A binder at this site on the head-closure protein from Bradyrhizobium has to satisfy several kinds of chemistry at once. Nonpolar side chains on the strands lie beside charged glutamates, while a neighbouring serine-rich loop offers hydroxyls and backbone groups for hydrogen bonding. The binder here is an antibody Fv. All structures and outcomes below are a model's predictions, plausible but not checked by experiment.

Target sequence: MAINLDVLLQSPIFDFWAVDCTFVPLKSQPSASSYPGRGILNTYSTDVTALDGSLYSDQRTILDIRESEFAVLPMQNDHVIIPVDCNNVPKGEYQIVDAVSDGGGQTMLTIRKYETVI

Starting design: VH: EVQLVESGGGLVQPGGSLRLSCAASGFTLSDYGMSWVRQAPGKGLEWVSVIQDDGNTDYADSVKGRFTISRHNSKNTLYLQMNSLRAEDTAVYYCARTSFRGFVWGQGTTVTVSS VL: DIVMTQSPSFLSASVGDRVTITCRASQGNPHDLAWYQQKPGKAPKLLIYAGKYLLSGVPSRFSGSGSGTEFTLTISSLQPEDFATYYCQQRQGGYRWTFGQGTKLEIK

The predicted pose of the binder on its target:
């Protein structure tokens, strides 16, 4: 499915929506320093049926990246630091919990807040 | 609320052994990198050891071969086994959750190595 | 391993002063740098992470900057609660960490 792919691959639209962040390459490059990068942040809600049959809303945070901007792609268990609140995504440290390439030059990173003290 | 509470410090003679404990609450300890950091009286902070979320460990050269970091996941507790203690190991020892926005620290436990 | 050297080691200043503390690293990783404040008998507190970002709840008078191997912590208008010892910290790849030797900031 390429609906968001067409929007994300267009250079002016990506440049407008992408936010700066810091990648911590813990698993992708274990010896390397953290480095600057960017991507498009979105929060999605889906209805989920629990084992008891009840419905609840599941929140997912996605950071869409252009693969050509990375010498080594971020992967599961790398971290990302988002320095400012953006698109209902609070600033903070996040762990990449999934990375799915579209095969066309973009990767969807599912991120979870690397939780702090409440 | 994230909390880290160290215990097990005390007075020990050179060559002796001591085990420090760090009880974690407010998070699952095995999901995070965890470190020990020490501070000798009147001196700066010195990173000592880490256990990563995957269980891999590393040590500062000054303690390698003498100290062992470990954890007990069902007790949500981090340990530092200190053997062959020396006078220079005298310090406050802090337990820390290792975050890349910075460390979250306990309050420390004091180890004194003296004749 | 990375060696972190802070200057000055000791600084005397008055309330209202602007102070700057410098951290020099043998190898600079500006996106791995943190600054901590420590008061006597207390654990260190994080002020700044990734070289320049303030932790939530840290007063805006604190700022961090740096390039190459030289990094600075600036307090724009010193307050009575700011008299403490300050440490820089850098990650050495993976999960290894190094601290500067500290800068003690005292009342003039």
């Amino acid at each position: 499915m390429a609906i968001n792919l067409d929007v994300l691959l267009q250079s002016p639209i990506f440049d407008f929506w992408a936010v700066d962040c810091t990648f911590v390459p813990l698993k992708s490059q274990p010896s390397a320093s953290s480095y600057p990068g960017r991507g498009i942040l979105n929060t999605y809600s889906t209805d989920v049926t629990a084992l008891d049959g009840s419905l609840y809303s599941d929140q997912r945070t996605i950071l869409d990246i252009r693969e050509s901007e990375f010498a080594v792609l971020p992967m599961q268990n790398d971290h990302v630091i988002i320095p400012v609140d953006c698109n209902n995504v609070p600033k903070g440290e996040y762990q990449i919990v999934d990375a799915v390439s579209d095969g066309g030059g973009q990767t969807m990173l599912t991120i979870r807040k690397y939780e702090t003290v409440i | 609320e994230v909390q880290l509470v160290e215990s097990g410090g005390g007075l020990v003679q050179p060559g002796g052994s001591l085990r420090l404990s760090c009880a974690a609450s407010g998070f699952t300890l095995s999901d995070y990198g965890m470190s020990w950091v020490r501070q000798a009286p009147g001196k700066g902070l010195e990173w000592v050891s880490v256990i990563q979320d995957d269980g891999n460990t590393d040590y500062a050269d000054s303690v390698k071969g003498r100290f062992t970091i470990s954890r007990h996941n069902s007790k949500n507790t981090l340990y530092l086994q200190m053997n062959s203690l020396r006078a220079e190991d005298t310090a406050v020892y802090y337990c820390a959750r290792t975050s890349f926005r910075g460390f979250v620290w306990g309050q420390g436990t004091t180890v004194t190595v003296s004749s | 391993d990375i060696v972190m050297t802070q200057s000055p080691s000791f600084l005397s200043a008055s309330v209202g002063d602007r102070v700057t503390i410098t951290c020099r690293a043998s190898q600079g990783n500006p996106h791995d740098l943190a600054w901590y404040q420590q008061k006597p008998g207390k654990a260190p507190k994080l002020l700044i992470y990734a070289g320049k970002y303030l932790l939530s709840g840290v007063p805006s008078r604190f700022s961090g900057s740096g390039s190459g191997t030289e990094f600075t912590l600036t307090i724009s208008s010193l307050q009575p609660e700011d008299f403490a010892t300050y440490y820089c910290q850098q990650r050495q790849g993976g999960y290894r960490w190094t601290f500067g030797q500290g800068t003690k900031l005292e009342i003039k």

H: and L: mark the antibody's heavy and light chains, and target residues have no prefix. Numbering is sequential along each chain. Each round mutates the best design so far and is compared with it.

## Round 1: H:R101I and L:S56R

H:R101, in CDR-H3, lies against I81, G92 and E93, with a backbone hydrogen bond to E93. L:S56, in CDR-L2, only grazes K91. Computed binding goes up, and both mutations are carried forward.

H:I101 keeps the arginine's contacts and adds I118, plausibly because a nonpolar side chain suits the flanking isoleucines. L:R56 forms a salt bridge with D85 and touches I118, though it sits near the like-charged K91. Nearby, L:L55 gains I118, and H:S99 trades its hydrogen bond to E93 for contact with E115. Either mutation could account for the gain.

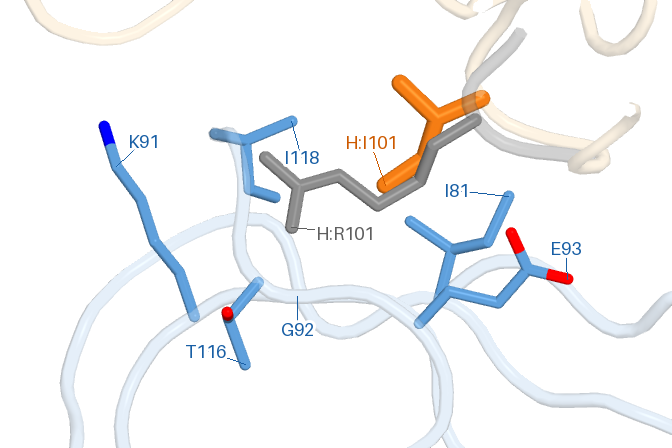
H:R101I beside I81, E93 and I118, with the old side chain gray, the new one orange and target residues blue. Throughout, dashed lines are the polar contacts of just the one model drawn; a bond that most other predictions lack is treated as absent in the text.

## Round 2: H:R97G and L:Y95H

H:R97, in CDR-H3, forms a salt bridge with E115, and L:Y95, in CDR-L3, rests on L26. The variant ranks far lower and is dropped.

The model cannot place it confidently. Glycine cannot pair with E115, and histidine offers leucine a smaller, more polar ring, so both may contribute.

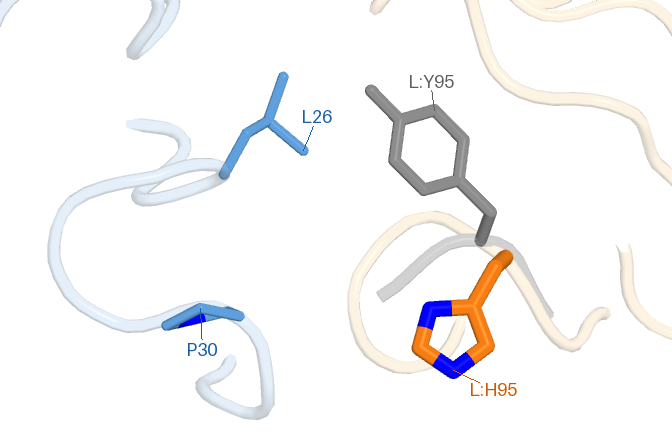
L:Y95H near L26 and P30, overlaid on the earlier design's pose.

## Round 3: L:R56T and L:Y95G

L:R56 pairs with D85 and contacts I118 near K91, while L:Y95 covers L26. The mutations are predicted to diminish binding sharply, and neither is kept.

No reliable pose emerges. The likely costs are the missing positive charge beside D85 and the missing ring over L26.

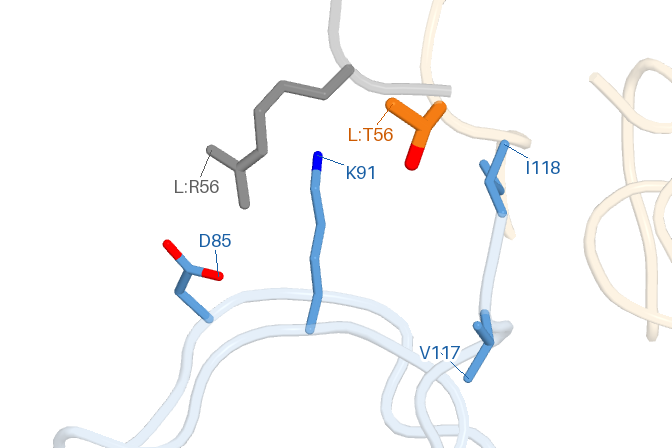
L:R56T near D85, K91 and I118.

## Round 4: L:G94T and L:Y95M

L:G94 makes a backbone-to-backbone hydrogen bond with P30, next to the contact between L:Y95 and L26. The modelled interaction gets weaker, so the round 1 design stays.

L:T94 keeps that bond, adds another to the P30 backbone and reaches L26, while H:G33 gains a backbone bond to Y114. L:M95, however, has no steady contact. Losing the ring may outweigh these additions, or threonine may fit the loop less well than glycine.

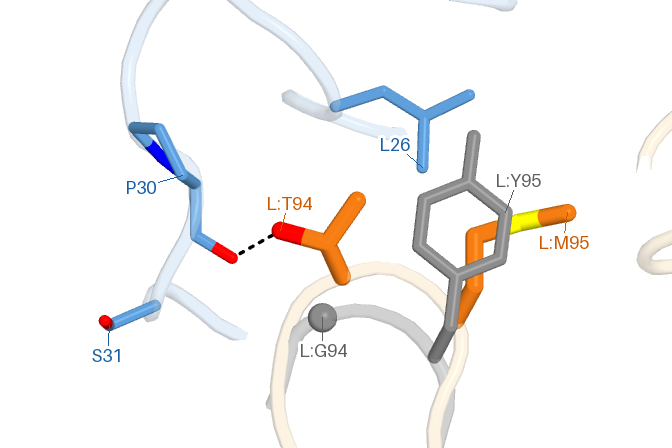
L:G94T and L:Y95M near L26, P30 and S31.

## Round 5: H:R97G and H:F100Y

H:R97 pairs with E115. H:F100 nestles among V24, L26, H79 and E93 and bonds to E93 through its backbone. Computed binding falls steeply, and the variant is discarded.

Its placement is uncertain. Besides the lost charge pair, the added hydroxyl may be hard to accommodate in a partly nonpolar pocket.

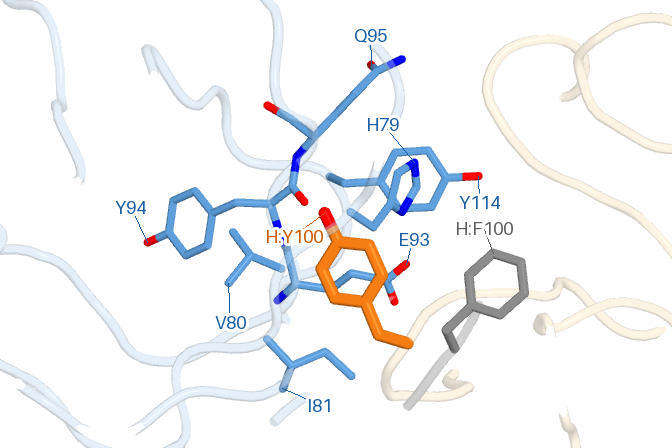
H:F100Y near H79, I81 and E93, overlaid on the earlier design's pose.

## Round 6: H:Y32D and L:D32A

H:Y32 lies against Y114 and hydrogen-bonds to its backbone. L:D32 bonds to both the side chain and the backbone of S34. This pair ranks much lower and is left behind.

The model settles on no dependable pose. Alanine cannot make the aspartate's bonds, and H:D32 replaces an aromatic contact with a negative charge that E115 may repel.

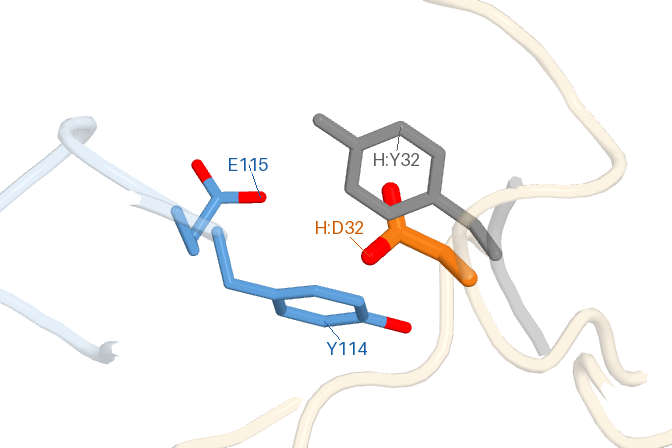
H:Y32D near Y114 and E115, overlaid on the earlier design's pose.

## Round 7: H:G33A and L:R56S

H:G33 just brushes Y114. L:R56 bridges to D85 and touches I118, close to K91. The pair is predicted to boost binding and joins H:I101 in the best design so far.

The restored L:S56 keeps I118 and hydrogen-bonds to K91, so removing like-charge repulsion may be worth more than the salt bridge. H:A33 still only brushes Y114, and contacts do not explain any benefit from it. Since L:R56 can be spared here, L:Y95G becomes the likelier cause of the loss in round 3.

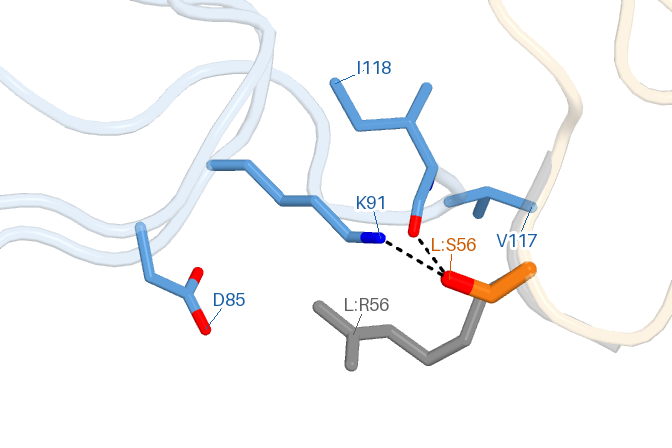
L:R56S near D85, K91 and I118.

## Round 8: H:F100L and L:Y95S

Both original rings touch L26, and H:F100 also meets V24, H79 and E93. Computed binding goes down, and the rings are retained.

H:L100 holds V24 and the backbone bond to E93 and picks up I81, but loses L26 and H79. L:S95 makes no lasting contact. The smaller side chains probably leave L26 poorly covered.

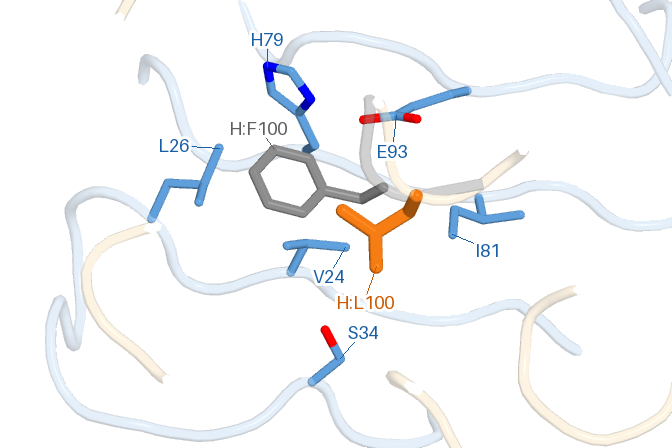
H:F100L among V24, L26, H79 and I81.

## Round 9: L:Y49E and L:G94S

The framework residue L:Y49 leans on I81, and L:G94 bonds to the P30 backbone. The modelled interaction gets much weaker, and both mutations are dropped.

No convincing pose is found. Glutamate is a poor partner for nonpolar I81, and serine may disturb a loop shape that glycine allows.

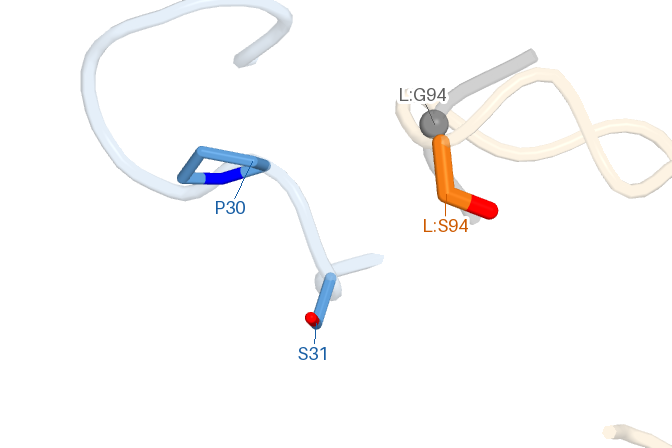
L:G94S near P30 and S31.

## Round 10: H:F100L and L:N29V

H:F100 fills the pocket by V24, L26 and H79. L:N29 lies against S33 and hydrogen-bonds to it and to the S34 backbone. The variant ranks far lower, leaving the round 7 design in place.

Its pose is unresolved. H:L100 still allowed a defined pose in round 8, which suggests that valine's inability to make the asparagine's bonds adds to the damage.

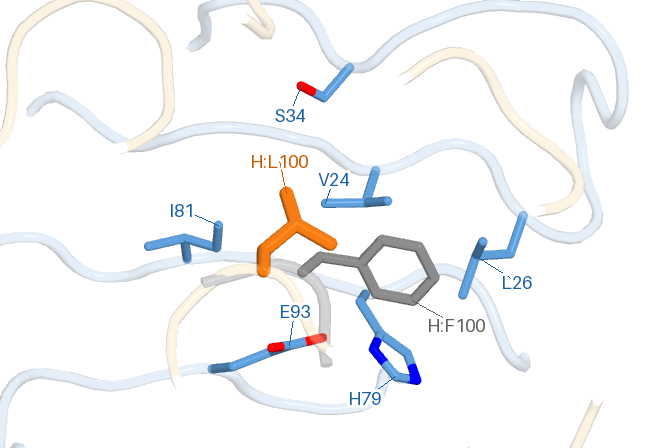
H:F100L near V24, L26, H79 and E93.

## Round 11: H:S99Y and L:Y53W

H:S99 touches E115, and L:Y53 rests on P83. The modelled interaction gets stronger, and both mutations are carried forward.

H:Y99 spreads across E93, Y114 and E115 and hydrogen-bonds to E115. L:W53 stays on P83, while L:L55 loses a contact with V117. The new contacts point to the tyrosine, whose ring covers surface that serine cannot reach, but a larger ring against proline may also help.

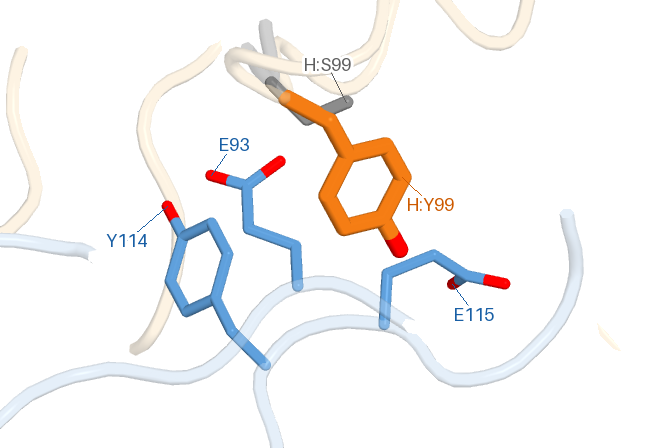
H:S99Y beside E93, Y114 and E115.

## Round 12: H:D54H and H:R97G

H:D54 has no steady target contact in the best design so far, whereas H:R97 pairs with E115. Computed binding drops sharply, and neither mutation is kept.

The model gives no trustworthy pose. H:R97G has now gone with this result beside three different partner mutations, making it the main suspect.

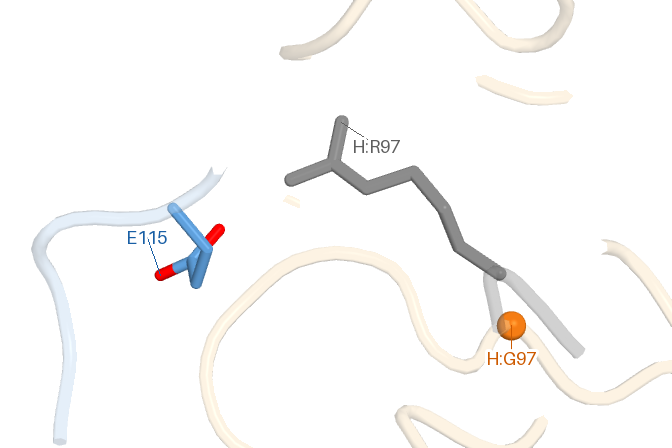
H:R97G near E115, overlaid on the earlier design's pose.

## Round 13: L:L55V and L:G93R

L:L55 contacts I118, and L:G93 skims P30, S31 and A32. These mutations are predicted to diminish binding greatly and are set aside.

The variant cannot be placed with confidence. Arginine may be too bulky so close to the target loop, and the shorter valine may fall short of I118.

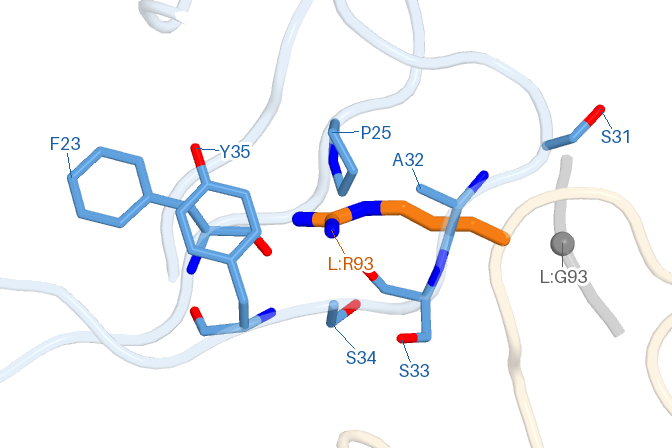
L:G93R near S31, A32 and S33, overlaid on the earlier design's pose.

## Round 14: L:L55Y and L:G94Y

L:L55 sits against I118, and L:G94 bonds to the P30 backbone. The variant ranks lower and is not adopted.

L:Y55 still meets I118, but L:S56 loses its bond to K91. L:Y94 rests on P30 without the backbone bond. The added bulk seems to disrupt these polar contacts without reaching new partners.

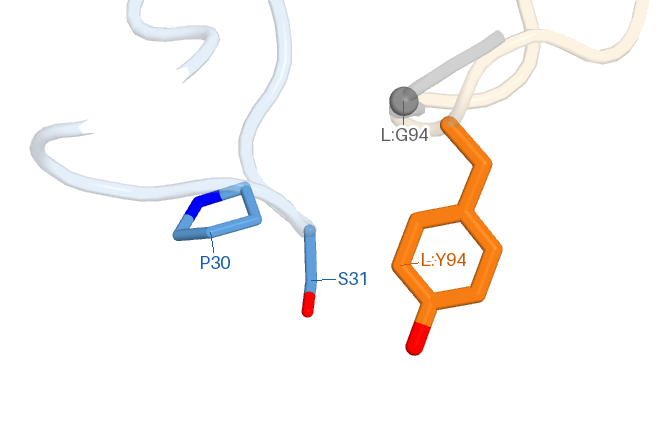
L:G94Y near P30 and S31.

## Round 15: H:Y32L and L:G94D

H:Y32 rests on Y114, and L:G94 holds the backbone of P30. The modelled interaction gets far weaker, so the round 11 design stays.

H:L32 touches Y114 and E115, and L:D94 bonds to the S31 backbone instead of P30. These modest shifts do not explain so large a drop. Every replacement of L:G94 has come in a lower-ranked variant, hinting that the loop needs glycine's flexibility or small size.

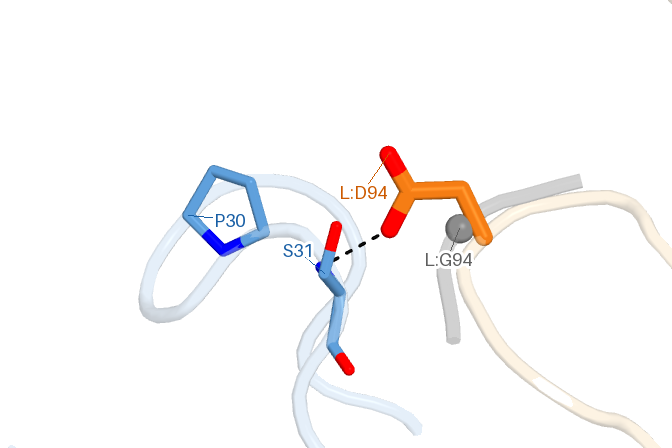
L:G94D near P30 and S31.

## Round 16: H:R97S and H:I101L

H:R97 pairs with E115. H:I101 contacts I81, E93 and I118 and bonds to E93 through its backbone. Computed binding goes down a long way, and the variant is dropped.

No firm pose results. Serine, like glycine, cannot form the salt bridge, which is the likelier cause, although leucine's different branching may also matter.

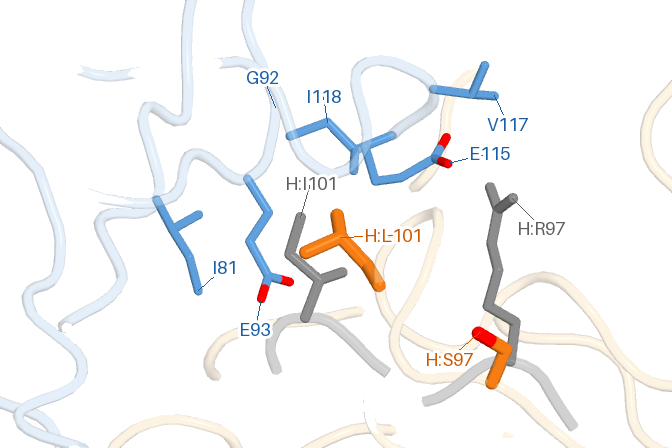
H:I101L and H:R97S near I81, E93, E115 and I118, overlaid on the earlier design's pose.

## Round 17: H:Y99F and L:R91E

H:Y99 covers E93, Y114 and E115 and hydrogen-bonds to E115. L:R91 bonds to S34. The pair ranks far lower and is not kept.

The pose is again uncertain. Phenylalanine lacks the hydroxyl for E115, while glutamate reverses the charge beside S34, and either change could be responsible.

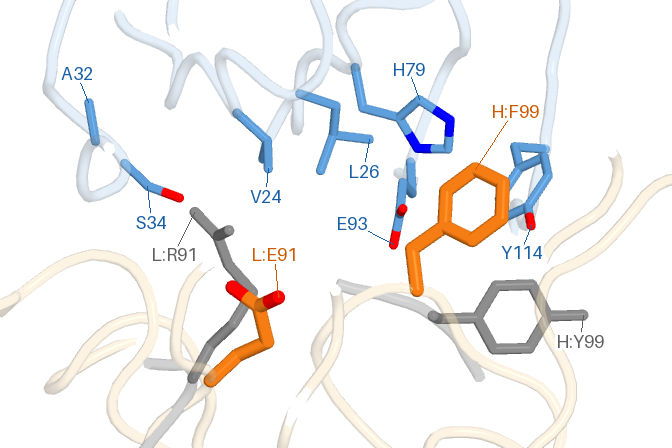
H:Y99F and L:R91E near S34, E93 and Y114, overlaid on the earlier design's pose.

## What the predictions favor

The best design overall comes from round 11 and carries H:G33A, H:S99Y, H:R101I and L:Y53W. It ranks far higher than the start, and its predicted interface is confident.

Final design: VH: EVQLVESGGGLVQPGGSLRLSCAASGFTLSDYAMSWVRQAPGKGLEWVSVIQDDGNTDYADSVKGRFTISRHNSKNTLYLQMNSLRAEDTAVYYCARTYFIGFVWGQGTTVTVSS VL: DIVMTQSPSFLSASVGDRVTITCRASQGNPHDLAWYQQKPGKAPKLLIYAGKWLLSGVPSRFSGSGSGTEFTLTISSLQPEDFATYYCQQRQGGYRWTFGQGTKLEIK

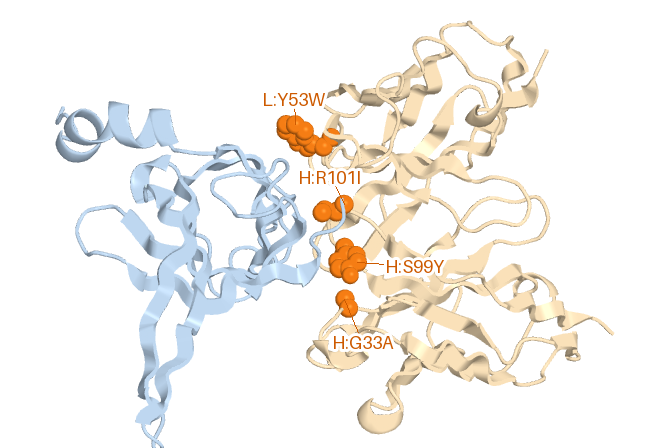
The whole final complex, with the target pale blue, the binder pale orange and side chains that differ from the start as orange spheres.

Mutations came in pairs, so preferences at single positions are inferences. The predictions favor a CDR-H3 that matches the mixed chemistry of the strands. H:R97 supplies a positive charge for E115, and H:Y99 supplies a ring and a hydroxyl. H:F100 fills the pocket by V24, L26 and H79, and nonpolar H:I101 meets I81 and I118. The backbones of H:F100 and H:I101 both bond to E93.

Around this core, the model prefers aromatic side chains: H:Y32 on Y114, L:Y49 on I81, L:W53 on P83 and L:Y95 on L26, with the nonpolar L:L55 on I118. The serine-rich loop is best met by polar L:N29, L:D32 and L:R91, and by glycines at L:93 and L:94. Near K91, a small neutral hydrogen-bonding residue such as L:S56 appears preferable to arginine.

The changes to avoid are removing the charge at H:97, shrinking the rings over L26, adding side chains to the CDR-L3 glycines, stripping hydrogen-bonding groups from around S34, and putting acidic residues against I81 or near E115.